Fitting a minibinder to a Bacteroides thioredoxin domain

How does a small protein grip a surface that offers few large hydrophobic side chains? This site on a thioredoxin domain-containing protein from unclassified Bacteroides mixes glycines and alanines with polar loops, scattered charges and a little aromatic surface. A binder must fit its shape while compensating any polar groups it shields from water.

The target sequence: MKKSMYLLAAAVLFAFATESANAQCGDEAVKAVKTKLLALTFHADYCGACKALKTNVMDLQTKLDGEPVQWVKFDFTSAESKAKSEVMASKLGVADLYQETQATGFVLLVDADTKKTVGRLTSKQSSDEMYQTLKKNL

The starting minibinder, 68 residues long: ESMEEELEREARESREAEERQLAQLEREAAESGSESDRRSAEWARENMEDGYEIYVAQLRRELEKKYA

This is the structural model for those sequences.
């Protein structure tokens, strides 16, 4: 598997990365509590709609700190960022949803267990409407 | 360049980039005929149309801080 090859470029300080978890995350253990909902932001740097959404999304992340929501950003700005996003989508079990969705400027709410879309957040919604939509799916 | 000129330039550049991306998505939807491609183009158009004024207002606020 090619995952361990990239670790050879970076993995010197840690033993073989069957400590797979040790190098990636874990410093956010509180945020790693069992996830119920995936909040998938579809972003690109050139996207005005993404910029319009930004303040409300940041506010939501703050208000929902500690909740079982995993925030993920898929970045369509470049071929490199798309490739990294595709890998993340595969790890999260939403590769098909990622491939079917090529627009940016919104958040898809996905049930972490079923991988089904249960909501969509856009800039037409107020911050409170976004919050209520998200909370009712927890 | 004045604050108003920078605002106008950045807003225009962002809009033009979004319009190019939308045109590409609409072409891809027409070529594939797939429902998911049509949905992506539809969502991109809605987001661009709904978000532009909000983005411009936010951009103005940021530039006012820069030129203050």
């Amino acid at each position: 598997m090619k995952k361990s090859m990239y670790l050879l470029a970076a993995a010197v300080l840690f033993a073989f990365a069957t400590e797979s978890a040790n190098a990636q995350c874990g410093d956010e253990a509180v945020k790693a509590v069992k996830t119920k909902l995936l909040a998938l932001t579809f972003h690109a740097d050139y996207c005005g709609a993404c910029k319009a959404l930004k303040t409300n999304v940041m506010d939501l992340q703050t208000k929902l700190d500690g909740e079982p929501v995993q925030w993920v950003k898929f970045d369509f700005t470049s071929a490199e960022s798309k490739a990294k996003s595709e890998v993340m989508a595969s790890k999260l079990g939403v590769a098909d949803l990622y491939q079917e969705t090529q627009a940016t400027g919104f958040v898809l709410l996905v049930d972490a267990d079923t991988k089904k879309t249960v909501g969509r957040l856009t800039s037409k919604q107020s911050s409170d409407e976004m919050y209520q939509t998200l909370k009712k799916n927890l | 360049e004045s604050m108003e000129e920078e605002l106008e330039r950045e807003a225009r550049e962002s809009r033009e980039a979004e319009e190019r991306q939308l045109a590409q998505l609409e072409r891809e939807a027409a070529e594939s005929g797939s429902e998911s491609d049509r949905r992506s183009a539809e969502w991109a158009r809605e987001n661009m149309e709904d978000g532009y004024e909000i983005y411009v207002a936010q951009l103005r606020r940021e530039l006012e801080k820069k030129y203050a």

All structures and binding outcomes here are computer predictions from a model's assessment of the interface, not measurements.

Two binder helices meet the site. From helix 1, E18 hydrogen-bonds to the backbone of target G48 and A49, and Q21 lies against target Y46. From helix 2, S40 bonds to the backbone of target E100 and Q102, W43 rests on target F106, L108 and R120, and I54, Y55 and Q58 gather around target K51 and A52. Each mutant is made from, and compared with, the best design so far, called the reference. Mutations are always in the binder.

What do Y52->M and E53->P do in helix 2? Predicted binding is improved, and both enter the reference. Neither position holds a steady target contact before or after. Elsewhere, binder Q21 gains a hydrogen bond to the backbone of target Q102, L25 meets target A103 and N47 meets target A49, while E18 loses its packing against target G48. Proline often bends a helix, so the pair may act by reseating the binder.

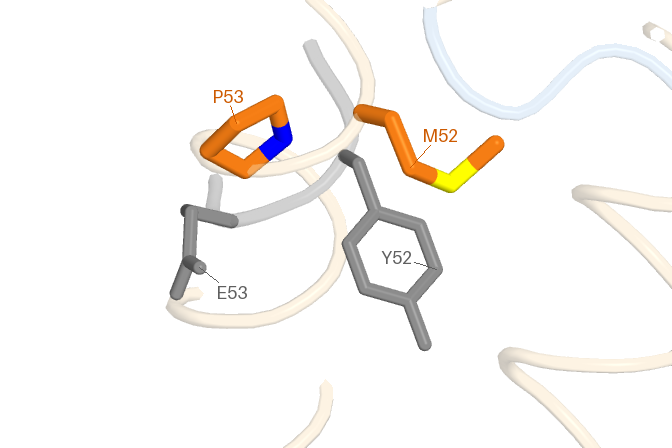
Y52->M and E53->P, with old side chains gray and new ones orange; target residues, blue in close-ups, are too distant to appear here. Only one of the repeated predictions is pictured each time, with dashes for its possible hydrogen bonds; the text counts only contacts that most of the models share.

How do N47->S and I54->Y fare in the same helix? The mutant is predicted to bind worse. Serine keeps the bond to the backbone of target T104 but loses touch with target A49, and position 54 trades target K124 for target A52. Binder E18 and Q21 each lose a backbone hydrogen bond too, suggesting that the disturbance reaches helix 1.

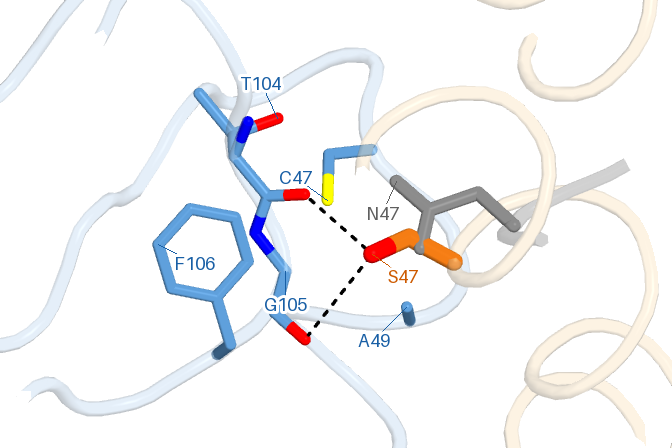
N47->S beside target A49, T104 and G105.

What if helix 1 receives E18->M alone? Predicted affinity falls sharply, and the binder can no longer be placed with confidence. Glutamate bonds to the backbone of target G48 and A49 at the start of a helix, where free amide groups typically welcome a negative charge. Methionine has similar reach but no carboxylate, which probably explains the loss.

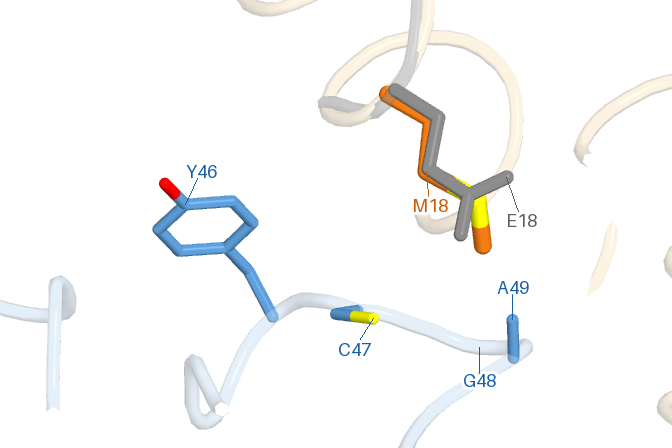
E18->M laid onto the earlier pose, near target C47, G48 and A49.

What comes of E46->S with Y55->V in helix 2? Predicted binding is much weaker, with no reliable bound arrangement. In the reference, E46 forms a salt bridge with target R120, and Y55 covers target G48 and K51. Serine lacks the charge and valine lacks the broad ring, so either could be responsible.

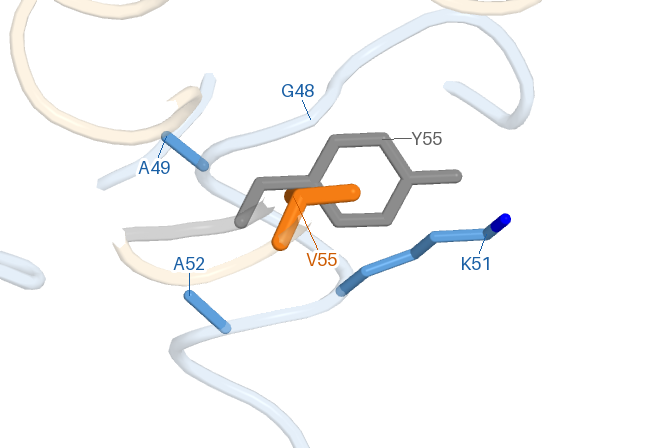
Y55->V with target G48, A49, K51 and A52.

Does pairing E18->P with Q21->S in helix 1 help or hurt? It is computed to be strongly unfavorable, and no clear complex emerges. Proline cannot reproduce glutamate's bonds to target G48 and A49, and serine may be too short to reach the backbone of target Q102 as glutamine does.

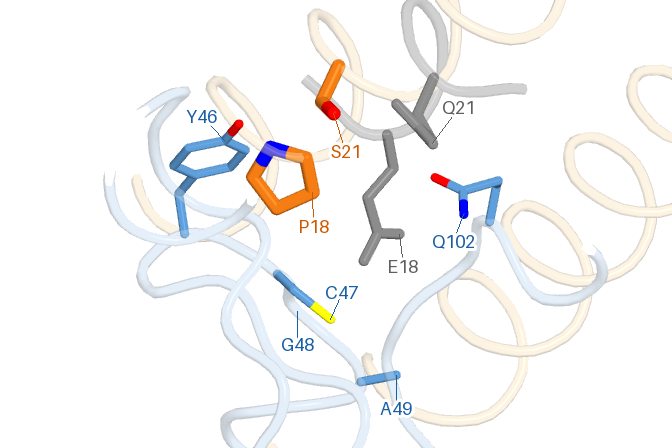
E18->P and Q21->S near target Y46, G48, A49 and Q102.

And one mutation in each helix, Q21->K and E46->V? This mutant is predicted to bind far worse, and its placement is uncertain. Valine cannot form the salt bridge with target R120, while lysine puts a charge where a neutral amide bonds to target Q102. Their effects cannot be separated.

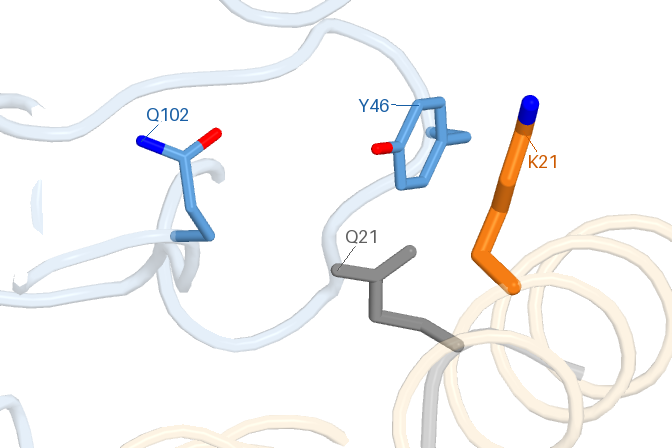
Q21->K beside target Y46 and Q102.

What happens with Y55->G and Q58->M, further along helix 2? Predicted binding is greatly reduced, leaving no dependable structure to inspect. Glycine removes the ring lying over target G48 and K51 and tends to loosen helices. Methionine cannot replace glutamine's hydrogen bond to the backbone of target A52. Plausibly, this end of the binder loses its hold.

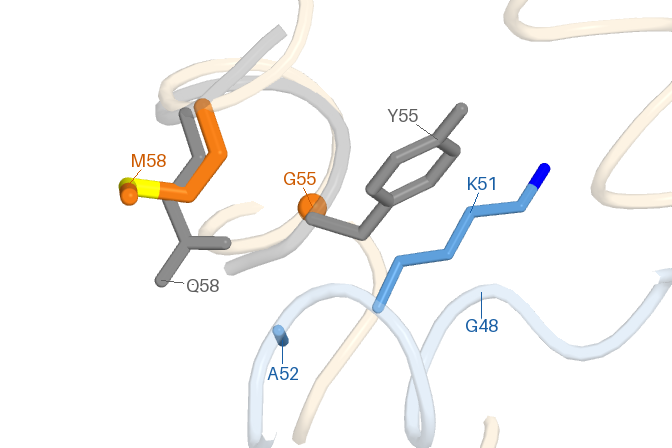
Y55->G and Q58->M laid onto the earlier pose, with target G48, K51 and A52.

What does N47->A do by itself in helix 2? Predicted affinity rises, and the mutation joins the reference. Alanine gives up the backbone bond to target T104 and the contact with target A49, settling against target G105. Binder R39 gains a salt bridge with target E100, W43 reaches target T101, and Q21 moves from target Q102 to Y46, although binder D50 loses its salt bridge with target K124. A small, helix-favoring residue may allow a fit worth more than the lost bonds.

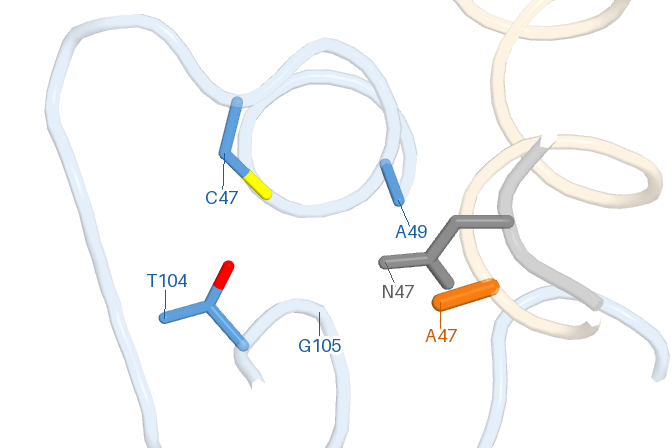
N47->A among target C47, A49, T104 and G105.

How does helix 2 take S40->N with M48->I? Predicted binding is far weaker, and the model finds no convincing placement. S40 bonds to the backbone of target E100 and Q102, whereas binder M48 only grazes target A49. Asparagine can still make hydrogen bonds and isoleucine is still hydrophobic, so these contacts do not explain the result.

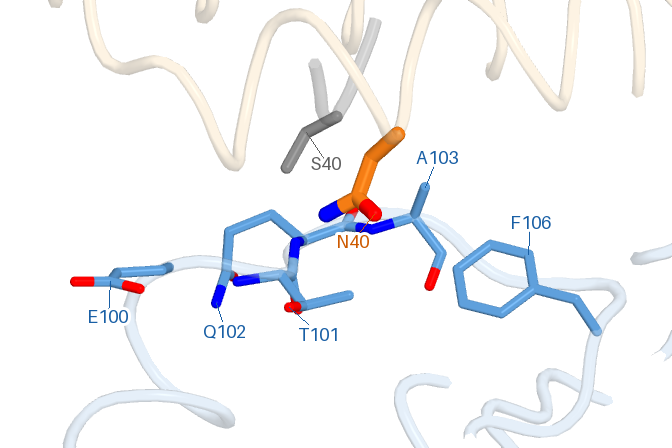
S40->N laid onto the earlier pose, near target E100, T101 and Q102.

What about E46->S with Q58->I, also in helix 2? The combination is computed to be highly unfavorable, and its bound position is unresolved. Serine cannot balance the charge of target R120, and isoleucine's side chain cannot bond to the backbone of target A52. Losing either polar link could matter.

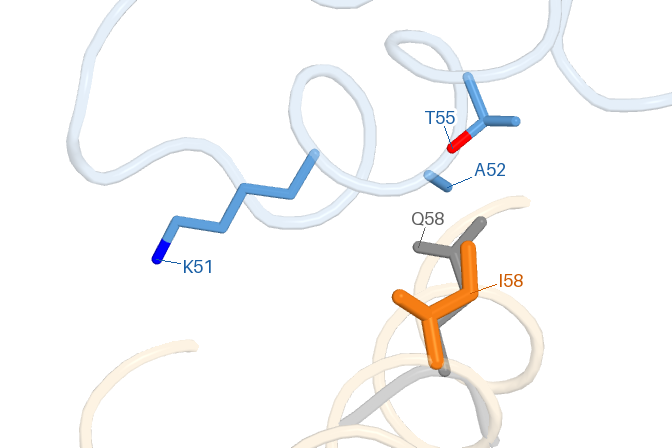
Q58->I laid onto the earlier pose, beside target K51, A52 and T55.

What if S40->N comes with A17->G in helix 1? Predicted binding is stronger, and both are carried forward. N40 keeps the backbone bonds to target E100 and Q102 and adds contact with target T101. Position 17 only brushes target Y46 either way, but binder Q21 gains a hydrogen bond to that tyrosine. Binder W43 and A47 let go of target T101 and G105, respectively. Neither mutation earns sole credit. Since asparagine can fit here, the earlier loss may stem from M48->I, unless glycine is what makes asparagine acceptable.

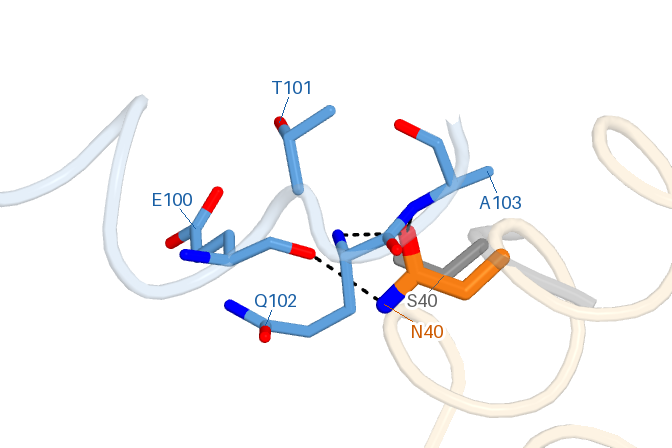
S40->N with target E100, T101, Q102 and A103.

Where do R39->M and Y55->E in helix 2 lead? Predicted affinity falls steeply, with no trustworthy complex. Methionine cannot keep the salt bridge to target E100. Glutamate might seem a partner for target K51, but it replaces a ring spread over target G48, K51 and A52, where burying a charge could be costly.

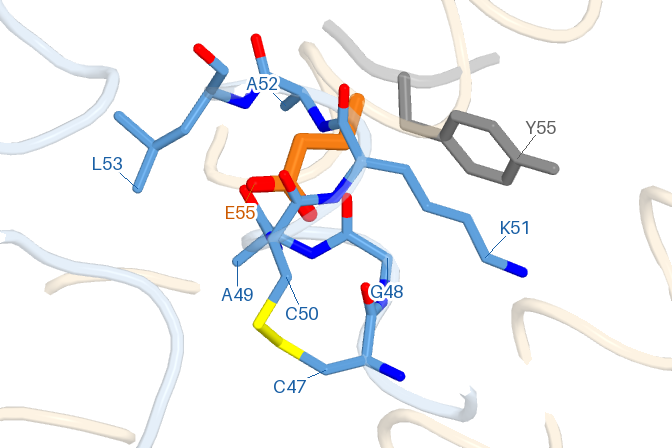
Y55->E laid onto the earlier pose, facing target G48, K51 and A52.

How do Q21->Y in helix 1 and N40->T in helix 2 compare with the reference? The mutant is predicted to bind much worse and cannot be positioned reliably. Tyrosine may be too bulky to copy glutamine's bond to target Y46. Threonine, branched near the backbone, may approach target E100 and Q102 less easily than serine or asparagine.

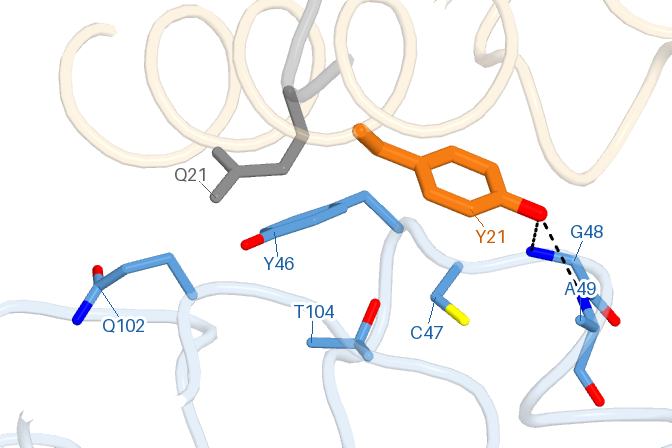
Q21->Y near target Y46, Q102 and T104.

What follows from S14->H and Q21->R, both in helix 1? Predicted binding is reduced. Position 14 stays at the fringe of the site. Arginine still leans on target Y46 but lacks glutamine's hydrogen bond, and packing is lost between binder E18 and target G48, and between binder L25 and target Q102 and A103. Helix 1 appears to sit less snugly.

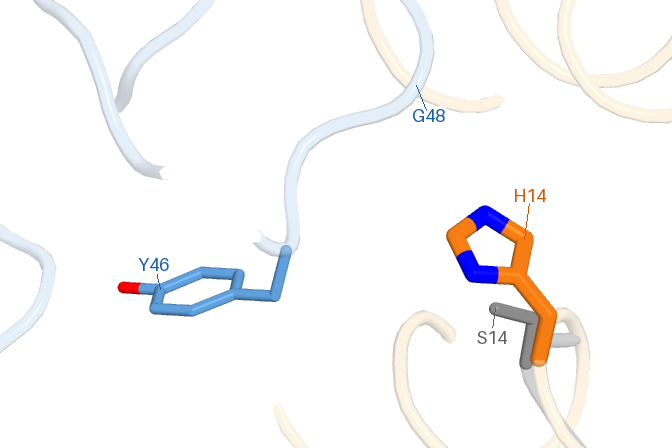
S14->H near target Y46 and G48, with the old binder laid onto the new pose.

What is the effect of E18->W in helix 1 with G51->R in helix 2? Predicted binding is drastically reduced, and no credible arrangement remains. Tryptophan removes the carboxylate that meets target G48 and A49, as methionine does. Binder G51 lies close to target G48, A49, A52 and S123, where arginine may also lack room.

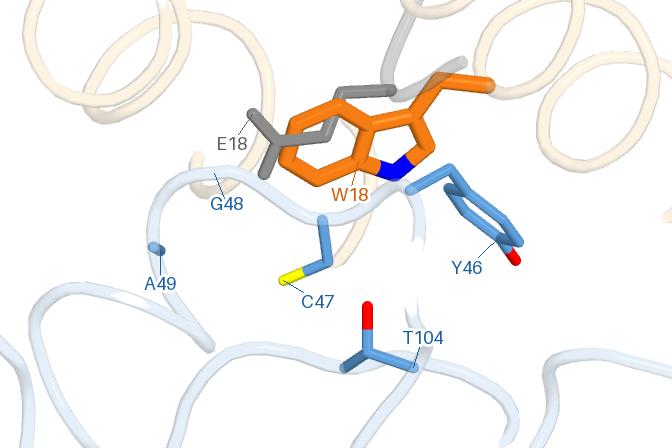
E18->W beside target Y46, C47, G48 and A49.

Does I54->L alone in helix 2 make a difference? It is computed to be very unfavorable, leaving the binder's position in doubt. Isoleucine nestles against target A52 and S123. Leucine has the same size and similar hydrophobicity but branches further out, so shape is the likely issue, though the contacts do not explain so large an effect.

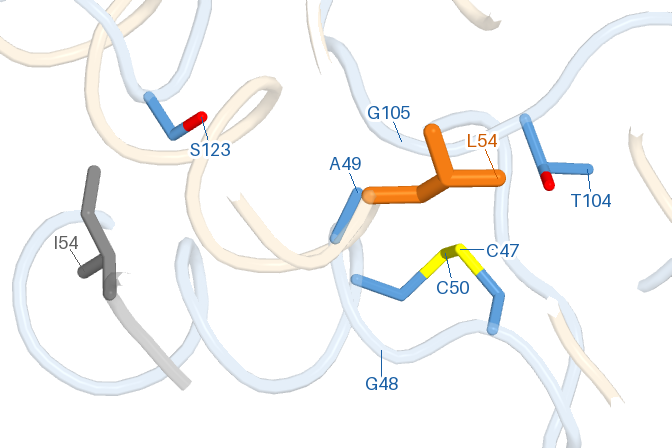
I54->L laid onto the earlier pose, with target A49, G105 and S123.

And S36->E with R39->E in helix 2? Predicted binding is much weaker, without a well-defined complex. Both original residues meet target E100, serine by close contact and arginine through a salt bridge. The mutations remove that bridge and put acids beside an acid, making repulsion a reasonable explanation.

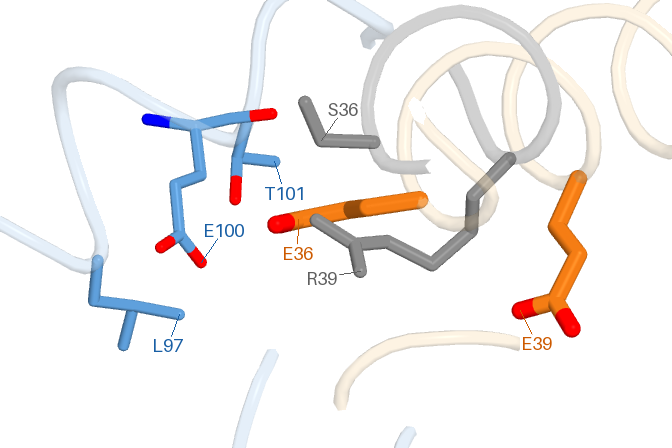
S36->E and R39->E laid onto the earlier pose, near target L97, E100 and T101.

The best design overall carries A17->G, S40->N, N47->A, Y52->M and E53->P, and is predicted to bind far better than the start. Its sequence: ESMEEELEREARESREGEERQLAQLEREAAESGSESDRRNAEWAREAMEDGMPIYVAQLRRELEKKYA

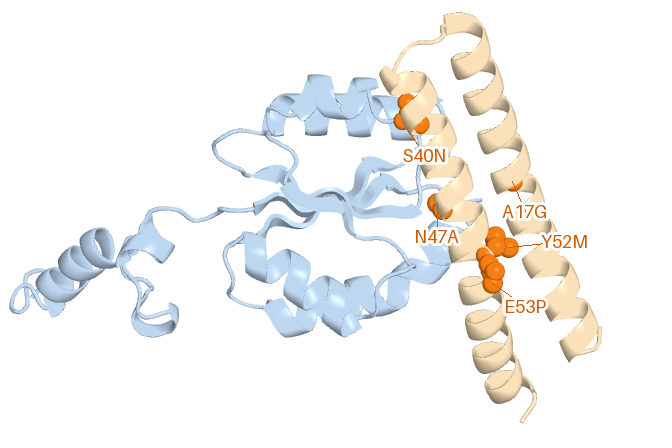
The whole final complex, with the target pale blue, the binder pale orange and side chains that differ from the start as orange spheres.

What, then, does this target want? The predictions favor polar side chains that bond to its backbone: binder E18 at target G48 and A49, binder N40 at target E100 and Q102, and binder Q58 at target A52. The case for glutamate at 18 is the most direct, since it is also replaced on its own. They also favor glutamine at 21 beside target Y46, and complementary charges, with binder R39 facing target E100 and binder E46 facing target R120, though that evidence comes from paired mutations.

For packing, the favored design has a small alanine at 47, isoleucine at 54 and a tyrosine ring at 55. Binder W43 covers target F106, L108 and R120, and binder L25 meets target Q102 and A103, but neither is tested by mutation. Binder M52, introduced alongside P53, ends up against target G48. The predictions argue against removing the carboxylate at 18 or swapping I54 for leucine and, less directly, against losing the ring at 55, lengthening or shortening Q21, breaking the salt bridges or placing acids beside target E100.